# Fitting a minibinder to a helix and loop of purine nucleoside phosphorylase

On the surface of a bacterial purine nucleoside phosphorylase, a helix bearing both polar and nonpolar side chains lies beside a short strand and a loop rich in glycine and proline. A 74-residue minibinder covers this patch with two helices of its own. All structures and outcomes here are computed predictions, and none is a laboratory measurement.

Target sequence: MPLVKNRILVSACLLGQPVRYDGKAKTLLHPLIQQWQEEGRLVVICPELAGGMPVPRPPAEIGARQDGKDVLLGEARVTDTSGADVTDEFIAGARIALNVAQAQGCRFALLMEGSPSCGSQMIYDGSFSGQKHAGTGVTAALLRQNGIQVFSQNTIEDLRIAVQSAH

Starting binder: DPELDRRLRDAGEFRAFSARNKRRFRQRYEDAVRLGESERAVREARGNKENAERYFDLVDRVFREFLREWLASQ

At the start, binder helix 1 lays Phe14 and Phe17 against target Ile96, while its Asp10 and Glu13 pair with target Arg95. Helix 2 runs from target Pro56, past Leu49, to Ala103. Each round makes one or more swaps in the baseline, meaning the best binder so far, and is judged against it.

## The rim and center of the patch

Round 1 makes R7L, and the variant is predicted to bind far worse. Binder Arg7, early in helix 1, has no stable contact with the target, and the leucine variant cannot be placed reliably. The contacts do not explain the drop. Arg7 stays.

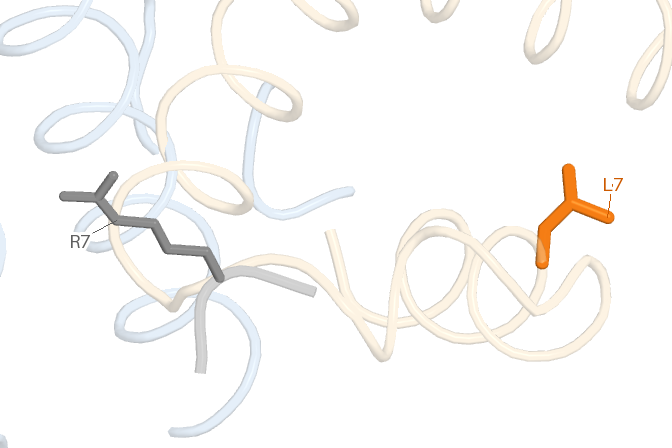
R7L laid onto the baseline's pose, with the old side chain gray and the new one orange; target residues, blue in these close-ups, are too distant to appear here. Each close-up shows one of several predicted models, with close polar atoms joined by dashes; some don't hold up in repeat predictions, and the text doesn't count them.

In round 2, Y55M comes out far ahead in the prediction. Binder Tyr55, in helix 2, hydrogen-bonds to target Gln17 and rests against Ile45, Cys46 and Leu49. Methionine gives up the hydrogen bond, keeps those packing partners and also reaches target Ala50. A flexible, nonpolar chain probably fits this hydrophobic spot better than a rigid ring does. Met55 joins the baseline.

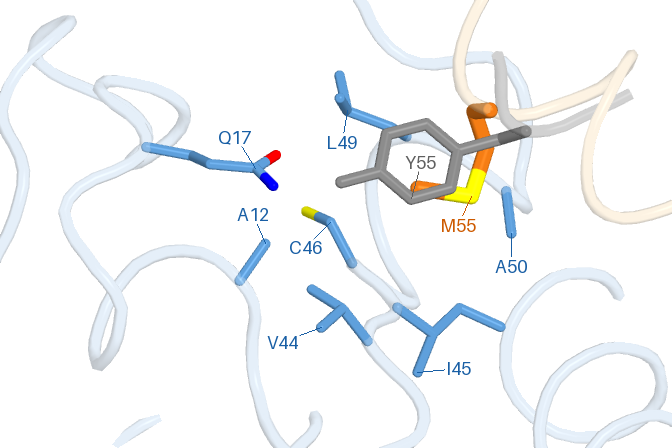
Y55M among target residues including Gln17, Ile45, Cys46, Leu49 and Ala50.

Round 3 tries D10W, and predicted binding is improved. Binder Asp10, in helix 1, forms a salt bridge with target Arg95 and a hydrogen bond with Asn99, whereas tryptophan finds no lasting partner. Elsewhere, binder Leu58 gains target Ile45 and Val100, and binder Val62 gains Ala103. Binder Glu13, Met55 and Phe56 lose target Arg95, Cys46 and Ala50, respectively. The benefit may therefore come indirectly, from helix 2 settling differently. Trp10 is carried forward.

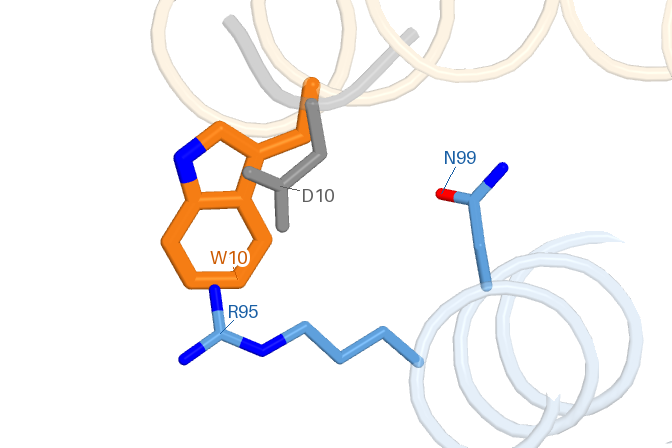
D10W beside target Arg95 and Asn99.

## Around the target's Pro56

With N21D/E44R/F66S, round 4 is far inferior by the score. In the baseline, binder Asn21 grazes target Ala50, Gly51 and Gly52. At opposite ends of helix 2, Glu44 meets target Pro56 and Phe66 meets target Ala103. The variant, with altered charges and a ring removed, has no dependable placement. This round cannot apportion the blame, and none of the swaps is kept.

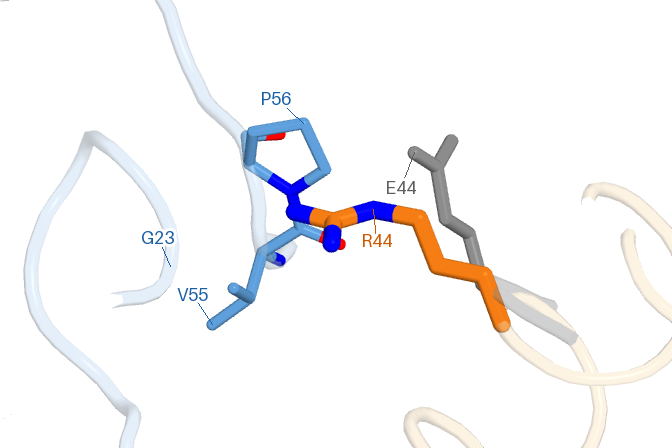
E44R laid onto the baseline's pose, near target Gly23, Val55 and Pro56.

E44F, in round 5, leaves predicted binding essentially unchanged. Phenylalanine lies against target Pro56, as the binder's glutamate does, and extends to Val55. The negative charge thus seems dispensable, while the added nonpolar contact brings no clear benefit. The baseline keeps Glu44.

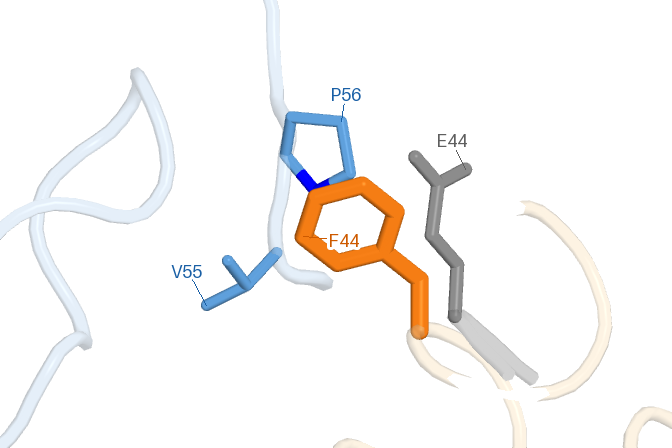
E44F next to target Val55 and Pro56.

Round 6 takes E44R alone, which falls far behind in the prediction. Where binder Glu44 sits on target Pro56, the arginine variant yields no trustworthy bound structure. This swap could be enough to account for round 4, although that does not clear the other two. Since bulky phenylalanine is tolerated, positive charge is a likelier problem than bulk alone. Glu44 again stays.

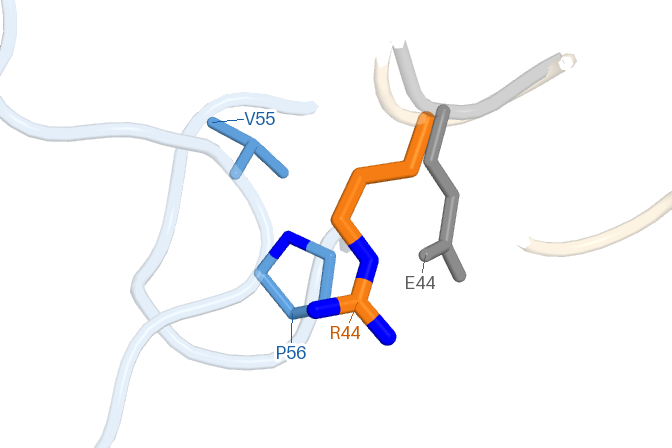
E44R overlaid on the baseline's pose, with target Val55 and Pro56.

## The nonpolar middle and the glycine loop

The round 7 variant, R24Q/E44L/V59M, is predicted to bind much worse. In the baseline, binder Arg24 hydrogen-bonds from helix 1 to the backbone of target Gly52, Glu44 touches target Pro56, and Val59 in helix 2 brushes target Ile96. Glutamine may be too short to reach that backbone, or methionine may crowd the center. With the variant's position uncertain and the swaps combined, these remain guesses. All three are dropped.

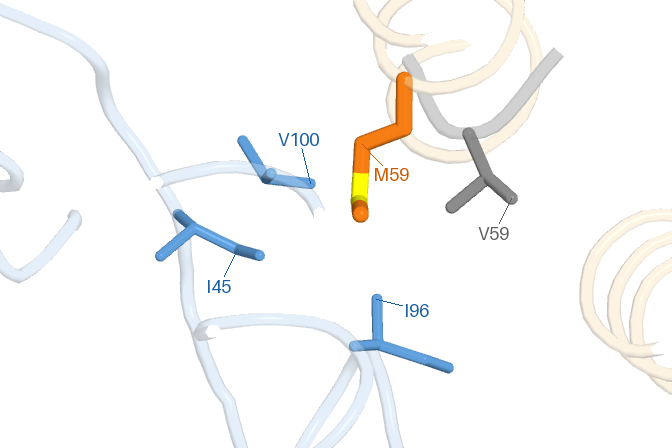
V59M laid onto the baseline's pose, among target Ile45, Ile96 and Val100.

Round 8 combines A11T/N51D/M55G, and predicted binding is sharply reduced. Beforehand, binder Ala11 in helix 1 lightly touches target Asn99, Asn51 in helix 2 leans on target Leu49, and Met55 covers target Ile45, Leu49 and Ala50. No reliable complex emerges afterward. Glycine removes a side chain and tends to loosen helices, and aspartate puts a charge beside a leucine, but no single cause is isolated. The baseline stands.

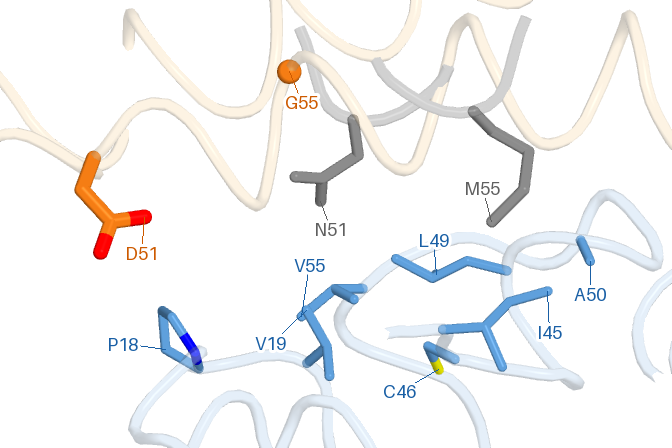
M55G and N51D laid onto the baseline's pose, with target residues including Ile45, Cys46, Leu49 and Ala50.

In round 9, R7T/F17Y/F25A is greatly inferior by the score. All three sites lie in binder helix 1: Arg7 skims target Asn99 and Gln102, Phe17 nestles against target Gly51, Ala92 and Ile96, and Phe25 covers target Gly52 and Pro54. The variant cannot be positioned with confidence. Tyrosine may push a hydroxyl into nonpolar surroundings, and alanine would leave the loop less covered, so either could contribute. The set is discarded.

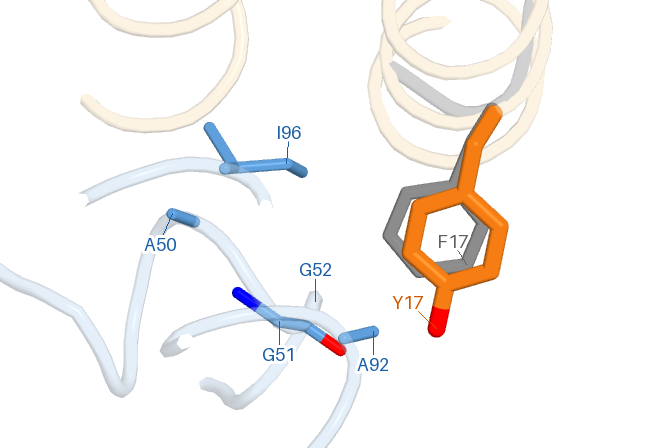
F17Y laid onto the baseline's pose, with target Ala50, Gly51, Gly52, Ala92 and Ile96.

## Along the target helix

Round 10 brings W10D/R28E/F66L, which comes out ahead in the prediction. Restored binder Asp10 pairs with target Arg95 again, as does binder Glu13. Binder position 28, in helix 1, has no persistent contact before or after, and Leu66 takes over the phenylalanine's contact with target Ala103. Binder Arg7 gains a backbone hydrogen bond with target Asn99, while binder Val62 shifts from target Ala103 to Gln104.

It is tempting to credit the salt bridges, but removing Asp10 is favorable in round 3, so the gain can only be assigned to the combination. All three swaps enter the baseline.

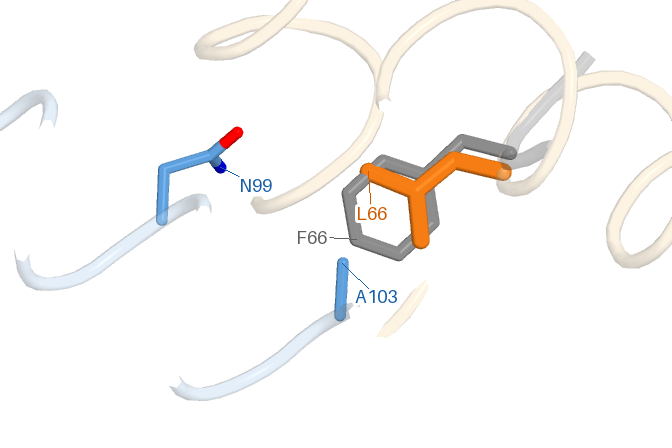
F66L beside target Asn99 and Ala103.

For R7L/N21Q/V42I in round 11, predicted binding is greatly reduced. Binder Leu7 loses the arginine's contacts with target Asn99 and Gln102. Binder Gln21 presses on target Gly52, which asparagine only grazes, and position 42 in helix 2 still has no regular partner.

Packing also shifts. Binder Met55, Phe56 and Phe63 gain target Cys46, Ala50 and Asn99, respectively, while binder Phe17 loses target Ala92 and binder Leu58 loses target Ile45 and Val100. The longer glutamine may nudge the binder off its seat, but its effect is not isolated. Nothing is kept.

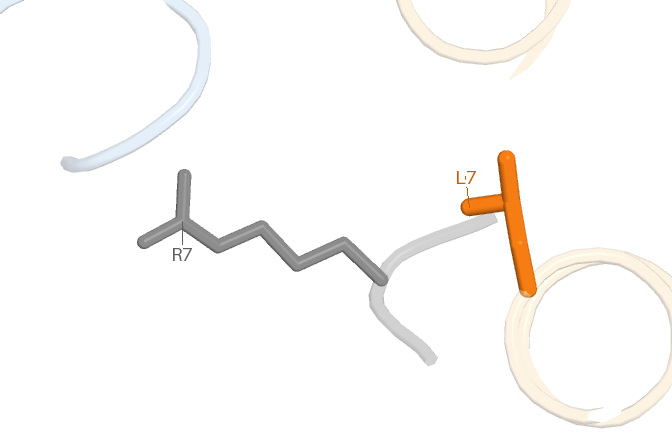
R7L with the earlier binder laid onto the new pose, and no target residue near enough to draw.

Round 12 makes A11T, and the design is predicted to bind far worse. Binder Ala11 only just reaches target Asn99, whereas threonine hydrogen-bonds to it. Meanwhile binder Arg7 loses target Asn99 and Gln102, and binder Asp10 loses its salt bridge to target Arg95. The larger, branched side chain probably disturbs the fit between the facing helices, outweighing its new bond. Ala11 remains.

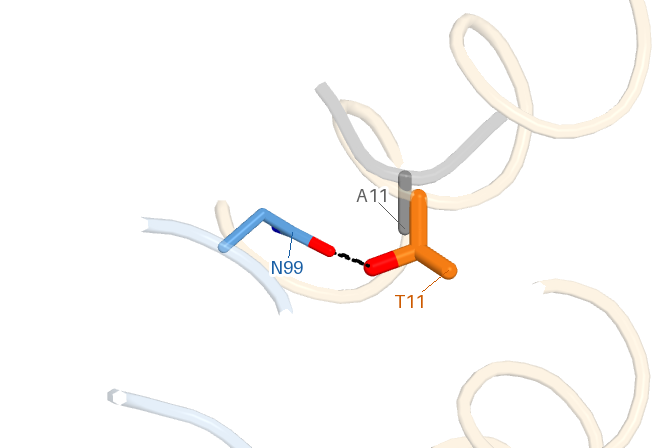
A11T next to target Asn99.

## The two ends of binder helix 1

F25L puts round 13 far behind in the prediction. Binder Phe25 lies over target Gly52 and Pro54, but leucine holds no consistent contact. Glycine's exposed backbone and proline's ring both suit a flat aromatic face, so shape and reach seem to matter beyond hydrophobicity. Phe25 is retained.

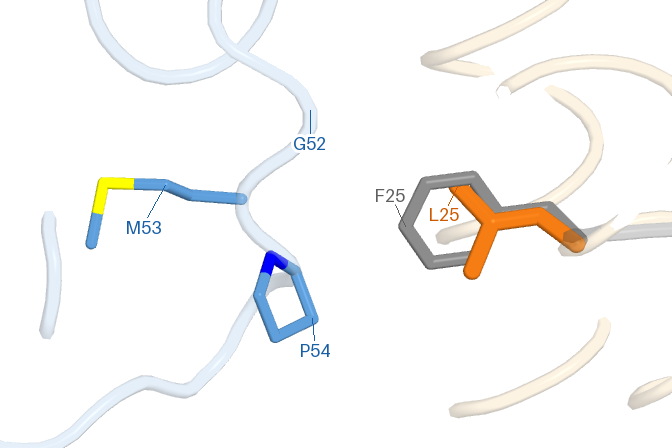
F25L beside target Gly52, Met53 and Pro54.

In round 14, E3L comes out about level with the baseline. Binder Glu3 has only a glancing contact with target Gln102, and leucine makes none that lasts. The position appears too peripheral for this swap to matter, and Glu3 stays.

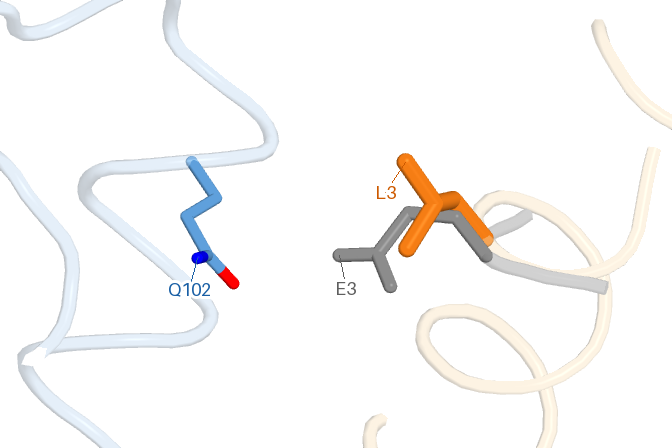
E3L near target Gln102.

Round 15 applies R7L to the current baseline, and predicted binding is about unchanged. Like arginine, binder Leu7 touches target Gln102 and makes the backbone hydrogen bond with Asn99, though binder Asp10 loses its bridge to target Arg95. The contrast with round 1 shows that a swap's effect can depend on the surrounding sequence. It also suggests that the drop in round 11 involves the other swaps. The baseline keeps Arg7.

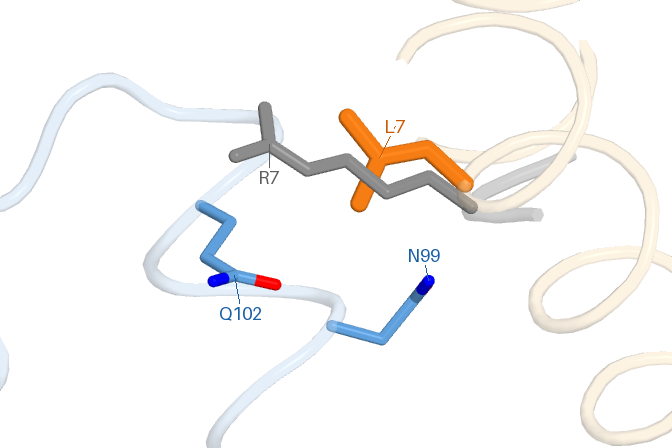
R7L with target Asn99 and Gln102.

A11V, in round 16, is inferior by the score. Valine rests on target Asn99 more fully than the binder's alanine does, but binder Arg7 loses its backbone bond there, and binder Asp10 and Glu13 both part from target Arg95. Like threonine, valine branches close to the backbone and suits helices less well than alanine, which may explain why both fare worse. Ala11 is kept.

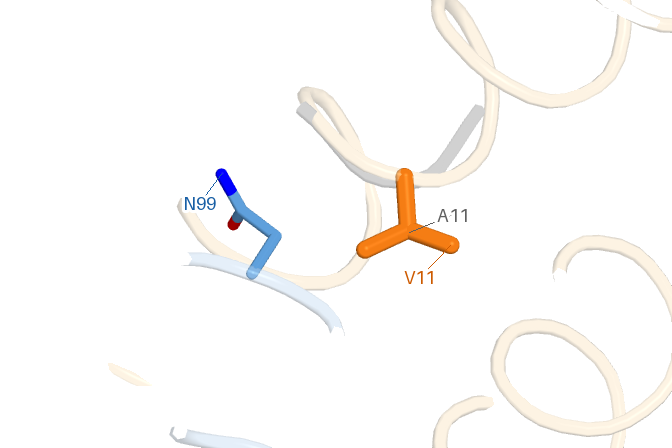
A11V next to target Asn99.

## The whole interface

The best design overall comes from round 10. It differs from the start by R28E/Y55M/F66L, is predicted to bind far better, and has a confidently modelled interface.

Final binder: DPELDRRLRDAGEFRAFSARNKRRFRQEYEDAVRLGESERAVREARGNKENAERMFDLVDRVFRELLREWLASQ

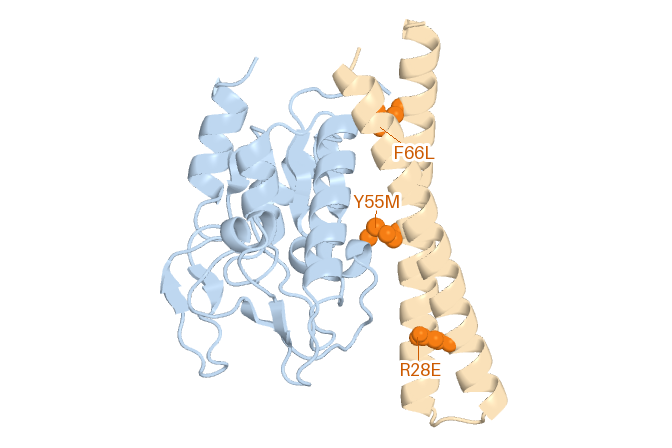
The final complex, with the target pale blue, the binder pale orange and the side chains changed by R28E/Y55M/F66L as orange spheres.

The predictions favor a nonpolar center, above all a flexible methionine at binder position 55 against target Ile45, Leu49 and Ala50. Aromatic Phe14 and Phe17 and aliphatic Leu58, Val62 and Leu66 of the binder cover the target helix, though none is tested alone. At the target loop, the predictions favor an aromatic ring at binder position 25, accompanied by hydrogen bonds from binder Arg24 and Asn48 to the target backbone.

At the rim, they favor a small alanine at binder position 11. Acidic residues at binder positions 10 and 13 complement target Arg95, although those bridges can be lost without a predicted penalty. The swaps to avoid in the binder are threonine or valine at 11, leucine at 25 and arginine at 44, where glutamate and phenylalanine do about equally well.